Reading a minibinder interface on an IS200/IS605 family transposase

The surface this binder covers combines a stretch of beta sheet, several neighbouring helices and the loops around them, with hydrophobic side chains interspersed among charged ones. It belongs to an IS200/IS605 family transposase from Sediminibacterium, and the sequence used may be just one domain of the protein.

Target sequence: MPQSAVYLHFVWSTKYRVPILSTSIRYQLLEHMRKNAASKNIHIICINGYVDHLHCLVQLKSGQTIDKIMMLIKGESAHWFNLQDFGVKLEWQSEYFVCSVCQSNLIQIKNYIFNQEKHHAKMTSEEELKLLLKRHRLSY

Starting design, a minibinder of 73 residues: DDDDEAFRELAFIFLESLLYMFDDEAIAEAALRFVLRLLSSRSSSSSSASFTYPDSSGSSSYTFYYYRDRRYQ

In silico complex, binder last:
Amino acid sequence: MPQSAVYLHFVWSTKYRVPILSTSIRYQLLEHMRKNAASKNIHIICINGYVDHLHCLVQLKSGQTIDKIMMLIKGESAHWFNLQDFGVKLEWQSEYFVCSVCQSNLIQIKNYIFNQEKHHAKMTSEEELKLLLKRHRLSY
Amino acid sequence: DDDDEAFRELAFIFLESLLYMFDDEAIAEAALRFVLRLLSSRSSSSSSASFTYPDSSGSSSYTFYYYRDRRYQ
Repeated sequence: MPQSAVYLHFVWSTKYRVPILSTSIRYQLLEHMRKNAASKNIHIICINGYVDHLHCLVQLKSGQTIDKIMMLIKGESAHWFNLQDFGVKLEWQSEYFVCSVCQSNLIQIKNYIFNQEKHHAKMTSEEELKLLLKRHRLSY
Repeated sequence: DDDDEAFRELAFIFLESLLYMFDDEAIAEAALRFVLRLLSSRSSSSSSASFTYPDSSGSSSYTFYYYRDRRYQ
């Protein structure tokens, strides 16, 4: 069976970026998402996030599509979440972003995904983005 | 409007992740311009897009970029 070298980085957020994914709730959601994806033959390399968004790195297998993967992960996770008694309702923003990741960049993106709590504990995503733009001598 | 701001913030989170992947000014500039173009076209139908970047082999590699406009979910 051929091995795929196609890696995809997905990012999506809660609707309106409401910060409902507190630490305990987020870890339970992440663990569920890993188990659910595995049961559907979706190879999540890593998944993490913060109070209002998630990043997911997937190794794409033959016969899988981007749309199907997101439907099976986002849709199921919101449904599962709302069956738990967390005291808050989860709704994902319908839009998501995805890009391919070259194998040479896997370590960089895995570290970025792993350190989501650390990044946001020190500065906001906007502050971090500004520092990255400055490092590359860019502005917007 | 709150929906436009939420989409803009998600696009910048995505850009942040791209900038972590690429340690090259030309590629970083291409990623920034790509995200800004998507933000300016928010009122129209969305589609997938890609850009080419150089790598150490001297040949281009591409990153496939996809999102779905919330108006057409």

Every structure here is predicted, and every verdict on binding is computed from those structures rather than measured. Each step applies one or more edits to the running best, which at first is the starting design.

Our model estimates that S17L diminishes binding. The binder's Ser17 sits in its first helix, against the target's Tyr112. With leucine there, the complex cannot be placed reliably, so there are no new contacts to read. Leucine is larger and lacks a hydroxyl, and a plausible inference is that this spot has little room. The edit is dropped.

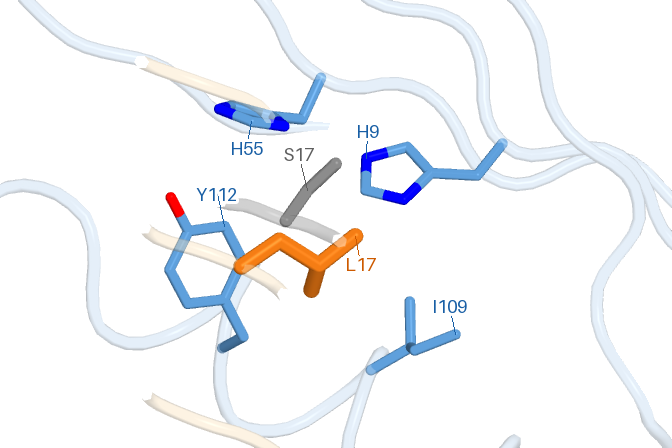
S17L near the target's His9, His55, Ile109 and Tyr112, with the old side chain gray, the new one orange and target residues blue. Each close-up shows one of several predicted models, with close polar atoms joined by dashes; the discussion ignores those that don't recur across predictions.

The E9K variant of the binder is predicted to keep about the same affinity. Glu9, in the binder's first helix, forms a salt bridge with the target's Arg17. Lysine reverses the charge and gives up the bridge, yet still lies against the arginine. That suggests the salt bridge is dispensable, however attractive it looks. With no clear gain, the running best stays.

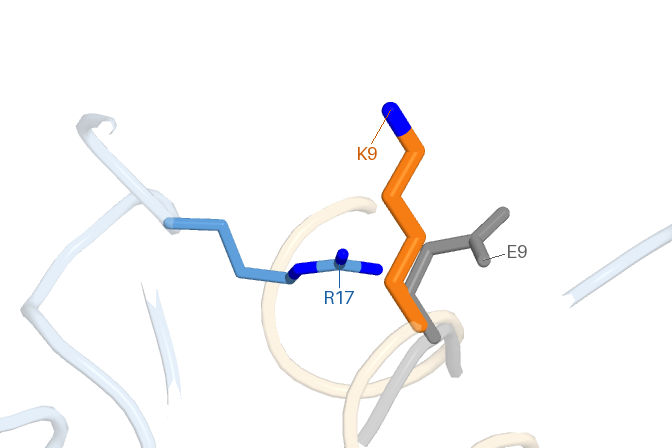
E9K beside the target's Arg17.

On the prediction, I'd call L10Y a loser for binding the target. Leu10 of the binder's first helix nestles among the target's Val11, Trp12, Glu95 and Phe97. Tyrosine retains these neighbours, reaches Tyr96 and hydrogen bonds to the target backbone at Ser13 and Glu95. However, the binder's Asp3 and Ala6 lose the target's Tyr16, and its Phe7 loses Glu95. The larger ring may earn its contacts by displacing the start of the helix. Leucine stays.

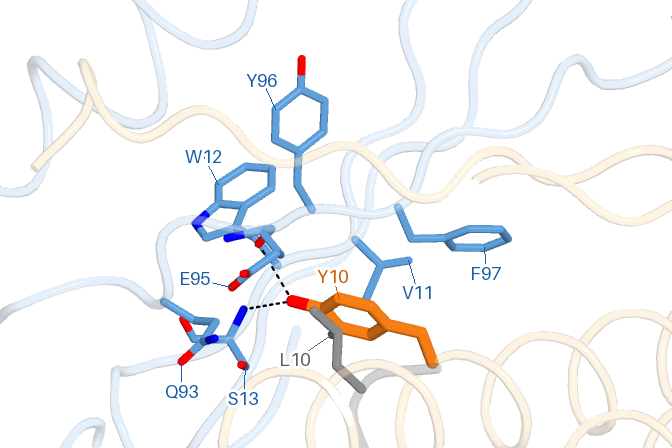
L10Y among the target's Val11, Trp12, Ser13, Glu95, Tyr96 and Phe97.

Introduced into this binder, E25Y+F64E is a predicted setback for binding. Glu25, in the binder's second helix, rests on the target's His136 and forms a salt bridge with Arg137. Phe64, in the binder's second strand, only grazes the target's Val98 and Cys99. The variant yields no trustworthy arrangement of the two chains. Losing a charge pair could matter, as could putting a charge beside nonpolar residues, but the effects cannot be separated. Neither edit is kept.

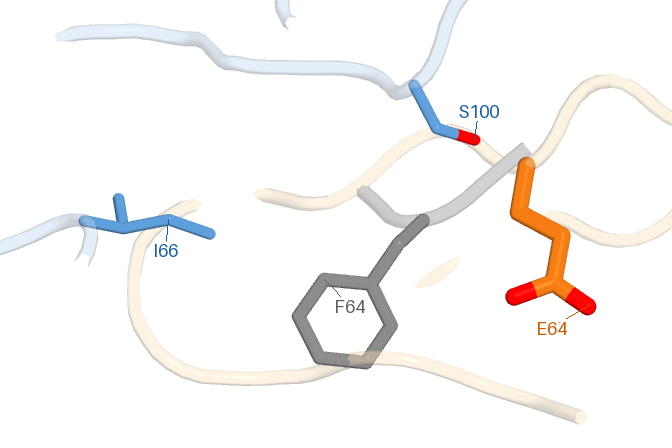
F64E with the target's Ile66 and Ser100.

As a result of I13V, affinity toward the target is expected to fall. Ile13, in the binder's first helix, touches the target's Arg17 and His53. Valine, shorter by one carbon, reaches only His53, and the binder's Leu19 also loses the target's Leu133. The extra reach of isoleucine seems to help seat the helix, so it remains.

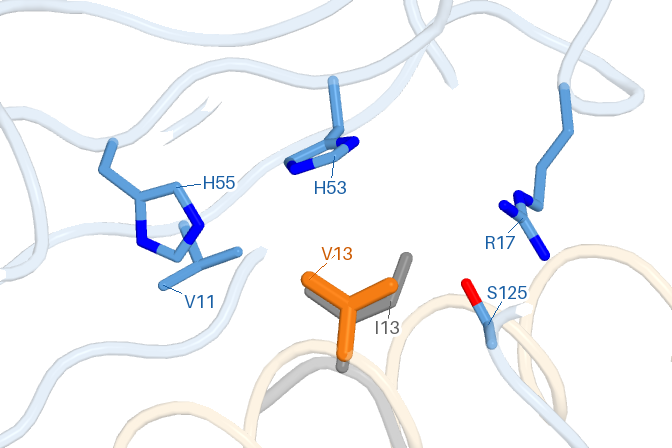
I13V near the target's Val11, Arg17, His53, His55 and Ser125.

In this model, L10W appears to leave the binder far worse at binding the target. Where the binder's Leu10 fits against the target's Val11, Trp12, Glu95 and Phe97, tryptophan gives no dependable complex. Together with the tyrosine result, this suggests a size limit, since the bigger the ring, the greater the predicted loss. The edit is discarded.

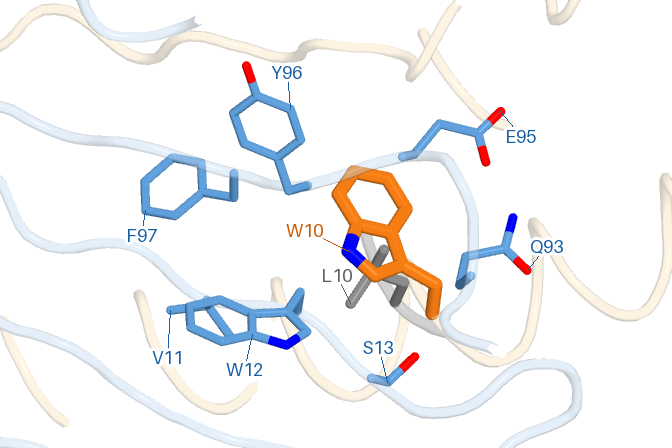
L10W among the target's Val11, Trp12, Glu95, Tyr96 and Phe97.

Our model estimates that D3L+S17F weakens binding. Both edits lie in the binder's first helix, where Asp3 hydrogen bonds to the target's Tyr16 and Ser17 meets the target's Tyr112. Leucine cannot make that hydrogen bond, and phenylalanine needs much more space than serine. The variant's placement is too uncertain to interpret. Crowding at binder position 17 would agree with S17L, although this pair does not isolate it. Both edits are dropped.

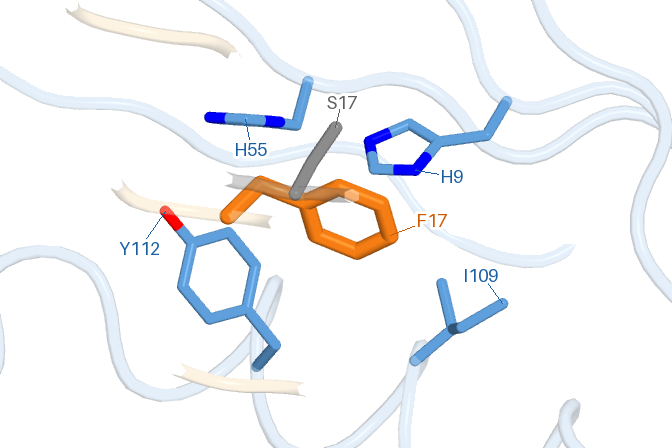
S17F near the target's His9, His55, Ile109 and Tyr112.

The L18P variant of the binder is predicted to lose a great deal of affinity. Leu18 lies within the binder's first helix and leans on the target's Cys99, and with proline no convincing complex emerges. Proline lacks the amide hydrogen that a helix uses for its internal hydrogen bonds, so the likely damage extends beyond the local contact to the helix carrying much of the interface. Leu18 stays.

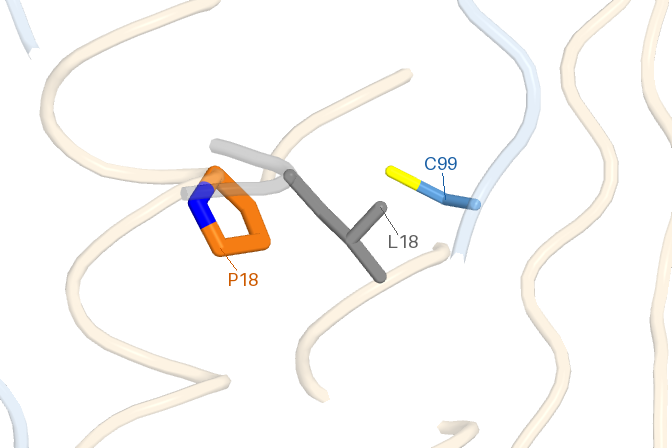
L18P beside the target's Cys99.

Going by the model, I'd call E9M a loser for binding. Methionine removes the salt bridge between the binder's Glu9 and the target's Arg17, and the chains no longer settle into a credible arrangement. The missing bridge is an inadequate explanation, because lysine loses it too and is tolerated. Perhaps this position prefers a polar side chain, whatever its charge. The running best is unchanged.

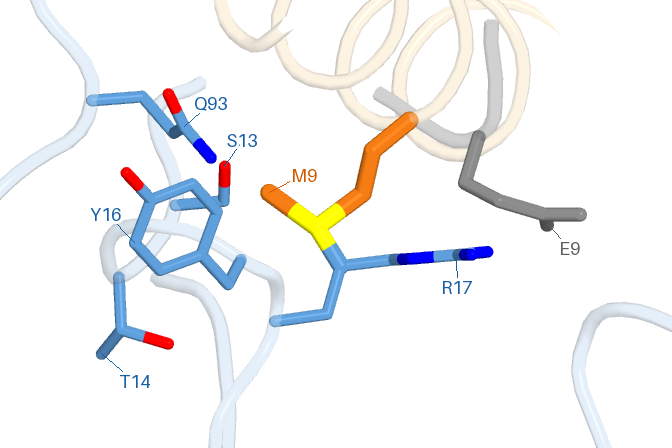
E9M near the target's Ser13, Thr14, Tyr16, Arg17 and Gln93.

Introduced into this binder, Y65V is computed to be roughly neutral for binding. Tyr65, in the binder's second strand, just brushes the target's Phe97 and Val98. Valine, which suits beta strands, packs against Val98 and pairs with it backbone to backbone. Meanwhile the binder's Asp3 loses its hydrogen bond to the target's Tyr16, and its Glu25 loses the bridge to Arg137. The gains and losses may cancel, and the edit is not adopted.

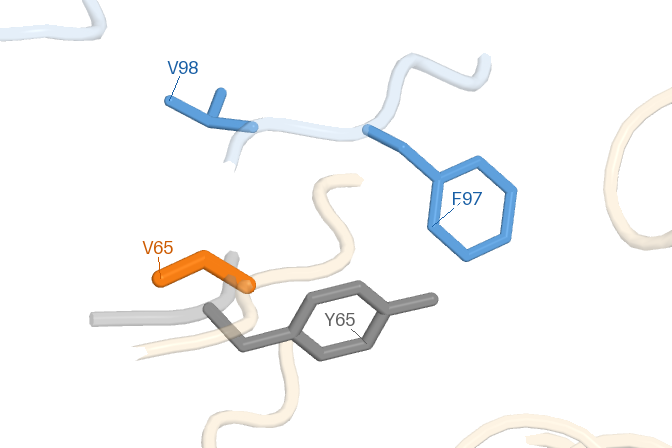
Y65V beside the target's Phe97 and Val98.

As a result of Q73H, predicted affinity is neither clearly gained nor lost. Gln73, the binder's last residue, hydrogen bonds to the target's Ser94. Histidine leaves that partner and makes only glancing contact with the target's His79. Chain ends are often mobile, which may be why this bond counts for little. Glutamine is retained.

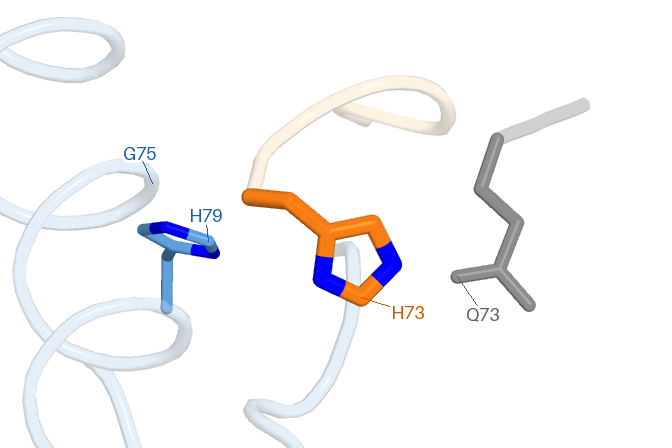
Q73H near the target's Gly75 and His79, with the old binder laid onto the new pose.

In this model, A28V appears to leave the binder worse at binding the target. Ala28, in the binder's second helix, sits against the target's His136. Valine is larger, yet scarcely touches that histidine. The binder's Glu25 finds new polar contacts with the target's Arg135 and His136, while its Ala6 loses Tyr16 and its Phe14 loses Val11. A branched side chain may be nudging the helices out of position, so alanine stays.

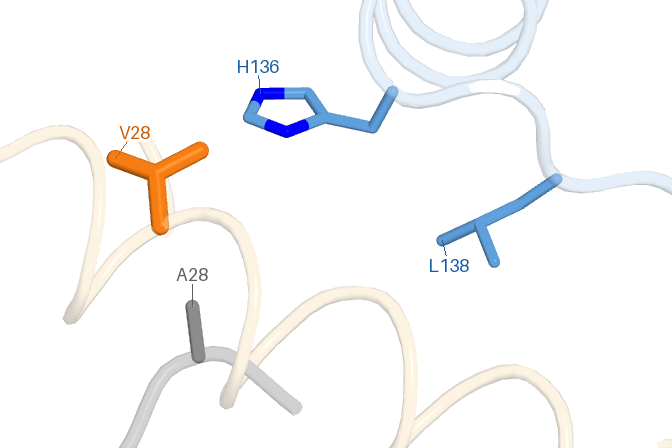
A28V beside the target's His136 and Leu138.

Our model estimates that Y20G diminishes binding. Tyr20, late in the binder's first helix, lies against the target's Tyr112, His119, Glu128 and Leu132, and hydrogen bonds to His119 and Glu128. Glycine retains only a faint touch on Tyr112. New contacts elsewhere apparently cannot replace a residue that supplies both a broad ring and a polar tip, and glycine also tends to loosen helices. The edit is rejected.

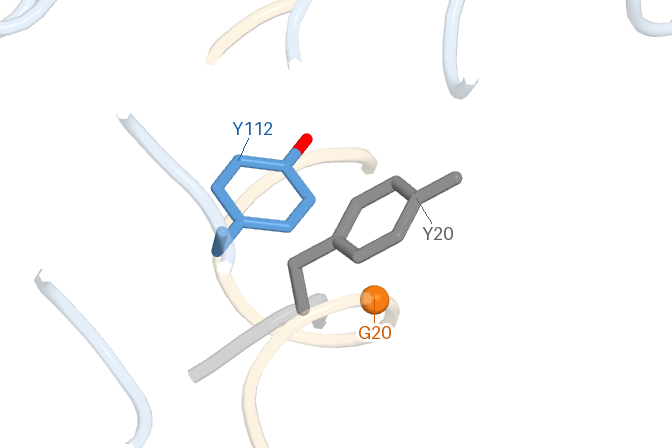
Y20G beside the target's Tyr112, with the old binder laid onto the new pose.

The L19K variant of the binder is predicted to gain a great deal of affinity. Leu19, in the binder's first helix, contacts the target's Leu132, Leu133 and His136. Lysine holds on to Leu132 alone and comes close to the like-charged Arg135, so the local contacts do not explain the gain. Farther away, the binder's Arg8 now packs against the target's Tyr140 and hydrogen bonds to its backbone, and the binder's Glu9 adds a backbone hydrogen bond with Arg17. The benefit may come from a different seating of the helix. This variant becomes the running best.

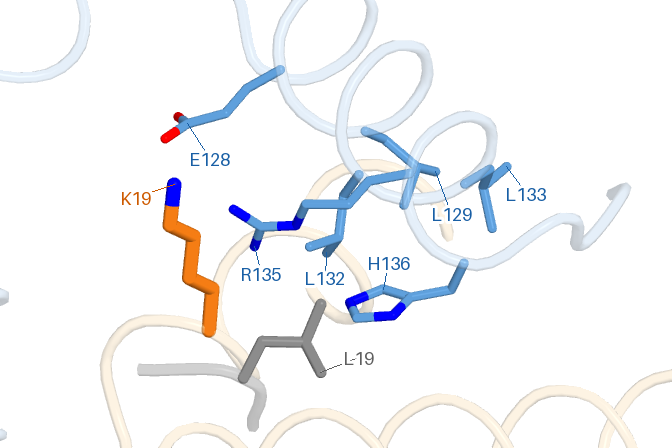
L19K near the target's Glu128, Leu129, Leu132, Leu133, Arg135 and His136.

From the prediction, I'd call E9S+Y62W a winner for binding the target. In the running best, the binder's Glu9 pairs with the target's Arg17 but also sits near the negative Glu126. Serine hydrogen bonds to Arg17 without that repulsion. In the binder's second strand, Tyr62 touches the target's Cys102, whereas tryptophan packs against Cys99 and hydrogen bonds to the backbone of Ser100. The binder's Lys19 also moves clear of the target's Arg135 and forms a salt bridge with Glu128. Either edit could be responsible, and both join L19K in the running best.

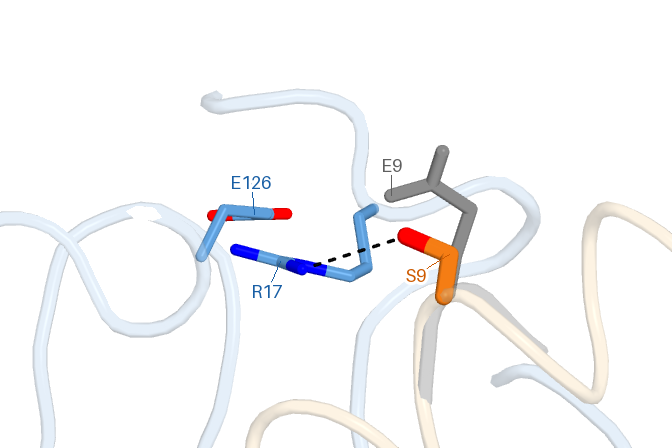
E9S with the target's Arg17 and Glu126.

Introduced into this binder, F14Y+Y66L is a large predicted setback for binding. Phe14, in the binder's first helix, covers the target's Phe97 and Cys99, and Tyr66, in its second strand, also rests on Phe97. The variant has no reliable docking position. One edit adds a hydroxyl to a nonpolar patch and the other removes a ring from it. Either could be costly, and neither is kept.

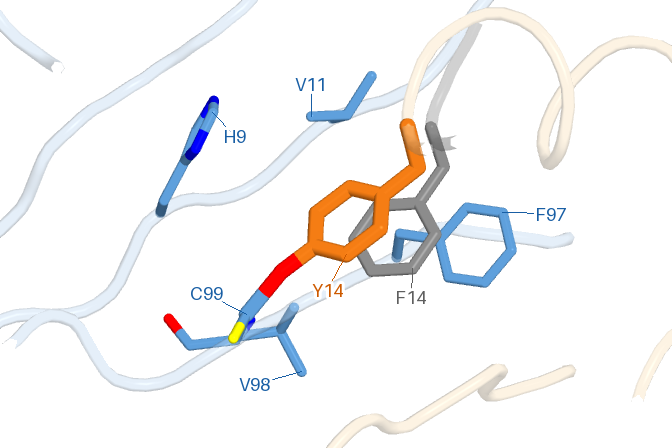
F14Y among the target's His9, Val11, Phe97, Val98 and Cys99.

As a result of Y67L, much of the predicted affinity is lost. Tyr67, in the binder's second strand, packs against the target's Ser94 and Tyr96 and pairs with the Tyr96 backbone. Leucine preserves both kinds of contact with Tyr96 but misses Ser94. The binder's Ala6, Phe7 and Arg8 also lose contacts with the target's Tyr16, Glu95 and Tyr140, respectively. Backbone pairing alone seems insufficient, and the ring may steady the binder as a whole. Tyrosine stays.

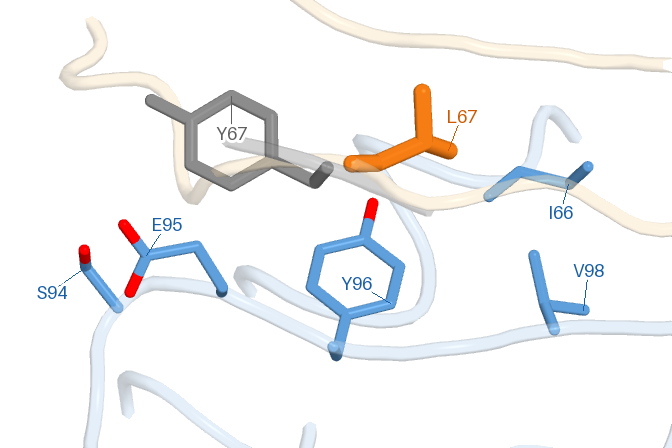
Y67L near the target's Ile66, Ser94, Glu95, Tyr96 and Val98.

In this model, A6D+F12R appears to leave the binder no better or worse at binding the target. Both positions are in the binder's first helix. Ala6 simply touches the target's Tyr16, while aspartate adds a salt bridge with Lys15 and hydrogen bonds to Gln93 and the Tyr16 backbone. Phe12 contacts the target's Glu126, Leu129 and Tyr140, and arginine keeps only the latter two. The binder's Arg8 also loses its hydrogen bond to Tyr140. Gains at one site may offset losses at the other, and the pair is not adopted.

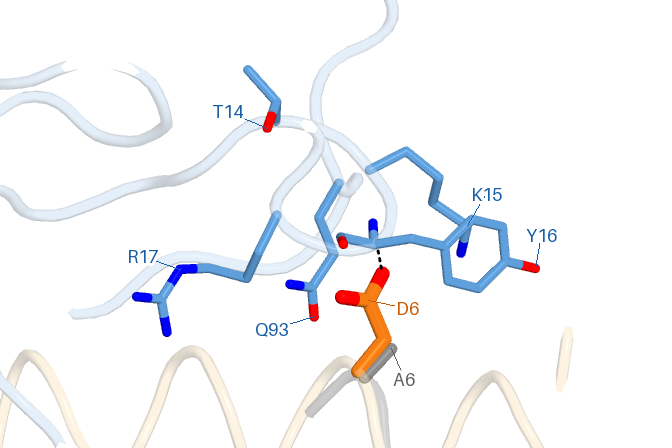
A6D near the target's Thr14, Lys15, Tyr16, Arg17 and Gln93.

The best design overall carries E9S+L19K+Y62W. It is predicted to bind far better than the starting design, with a confidently modelled interface.

Final design: DDDDEAFRSLAFIFLESLKYMFDDEAIAEAALRFVLRLLSSRSSSSSSASFTYPDSSGSSSWTFYYYRDRRYQ

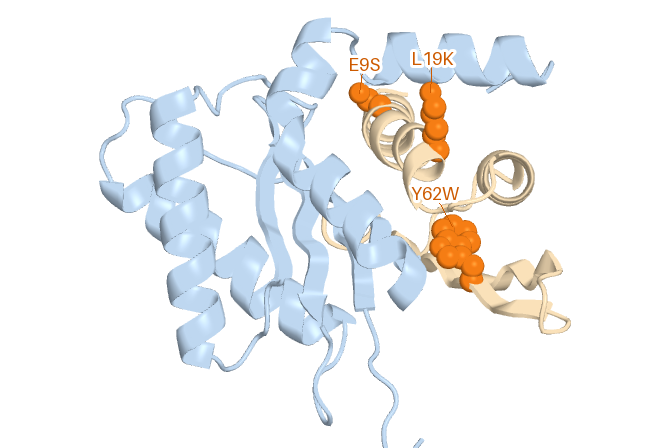
The final complex, with the target pale blue, the binder pale orange and the side chains that differ from the start as orange spheres.

For this target, the predictions favor an intact helix laid across the sheet and adjoining helices, together with a strand that pairs with the target's Tyr96, Val98 and Ser100. Along the binder's helix, they favor leucine at position 10 against the target's Trp12 and Phe97, isoleucine at 13 to reach Arg17 and His53, a small serine at 17 beside Tyr112, and tyrosine at 20 for Tyr112, His119 and Glu128. Lysine at binder position 19 gives the largest predicted gain, and position 9 seems to want a polar residue, with no need for a salt bridge. On the binder's strand, the predictions favor tyrosine at 67. Trp62 and the rings of Phe14 and Tyr66 also look worth keeping, though each is tested only in a pair.

The same predictions argue against aromatic bulk at binder position 10, larger hydrophobic residues at 17 and 28, methionine at 9, proline at 18, and smaller side chains at 13, 20 or 67. They favor side chains that suit the fit of the whole binder over those that merely add local contacts.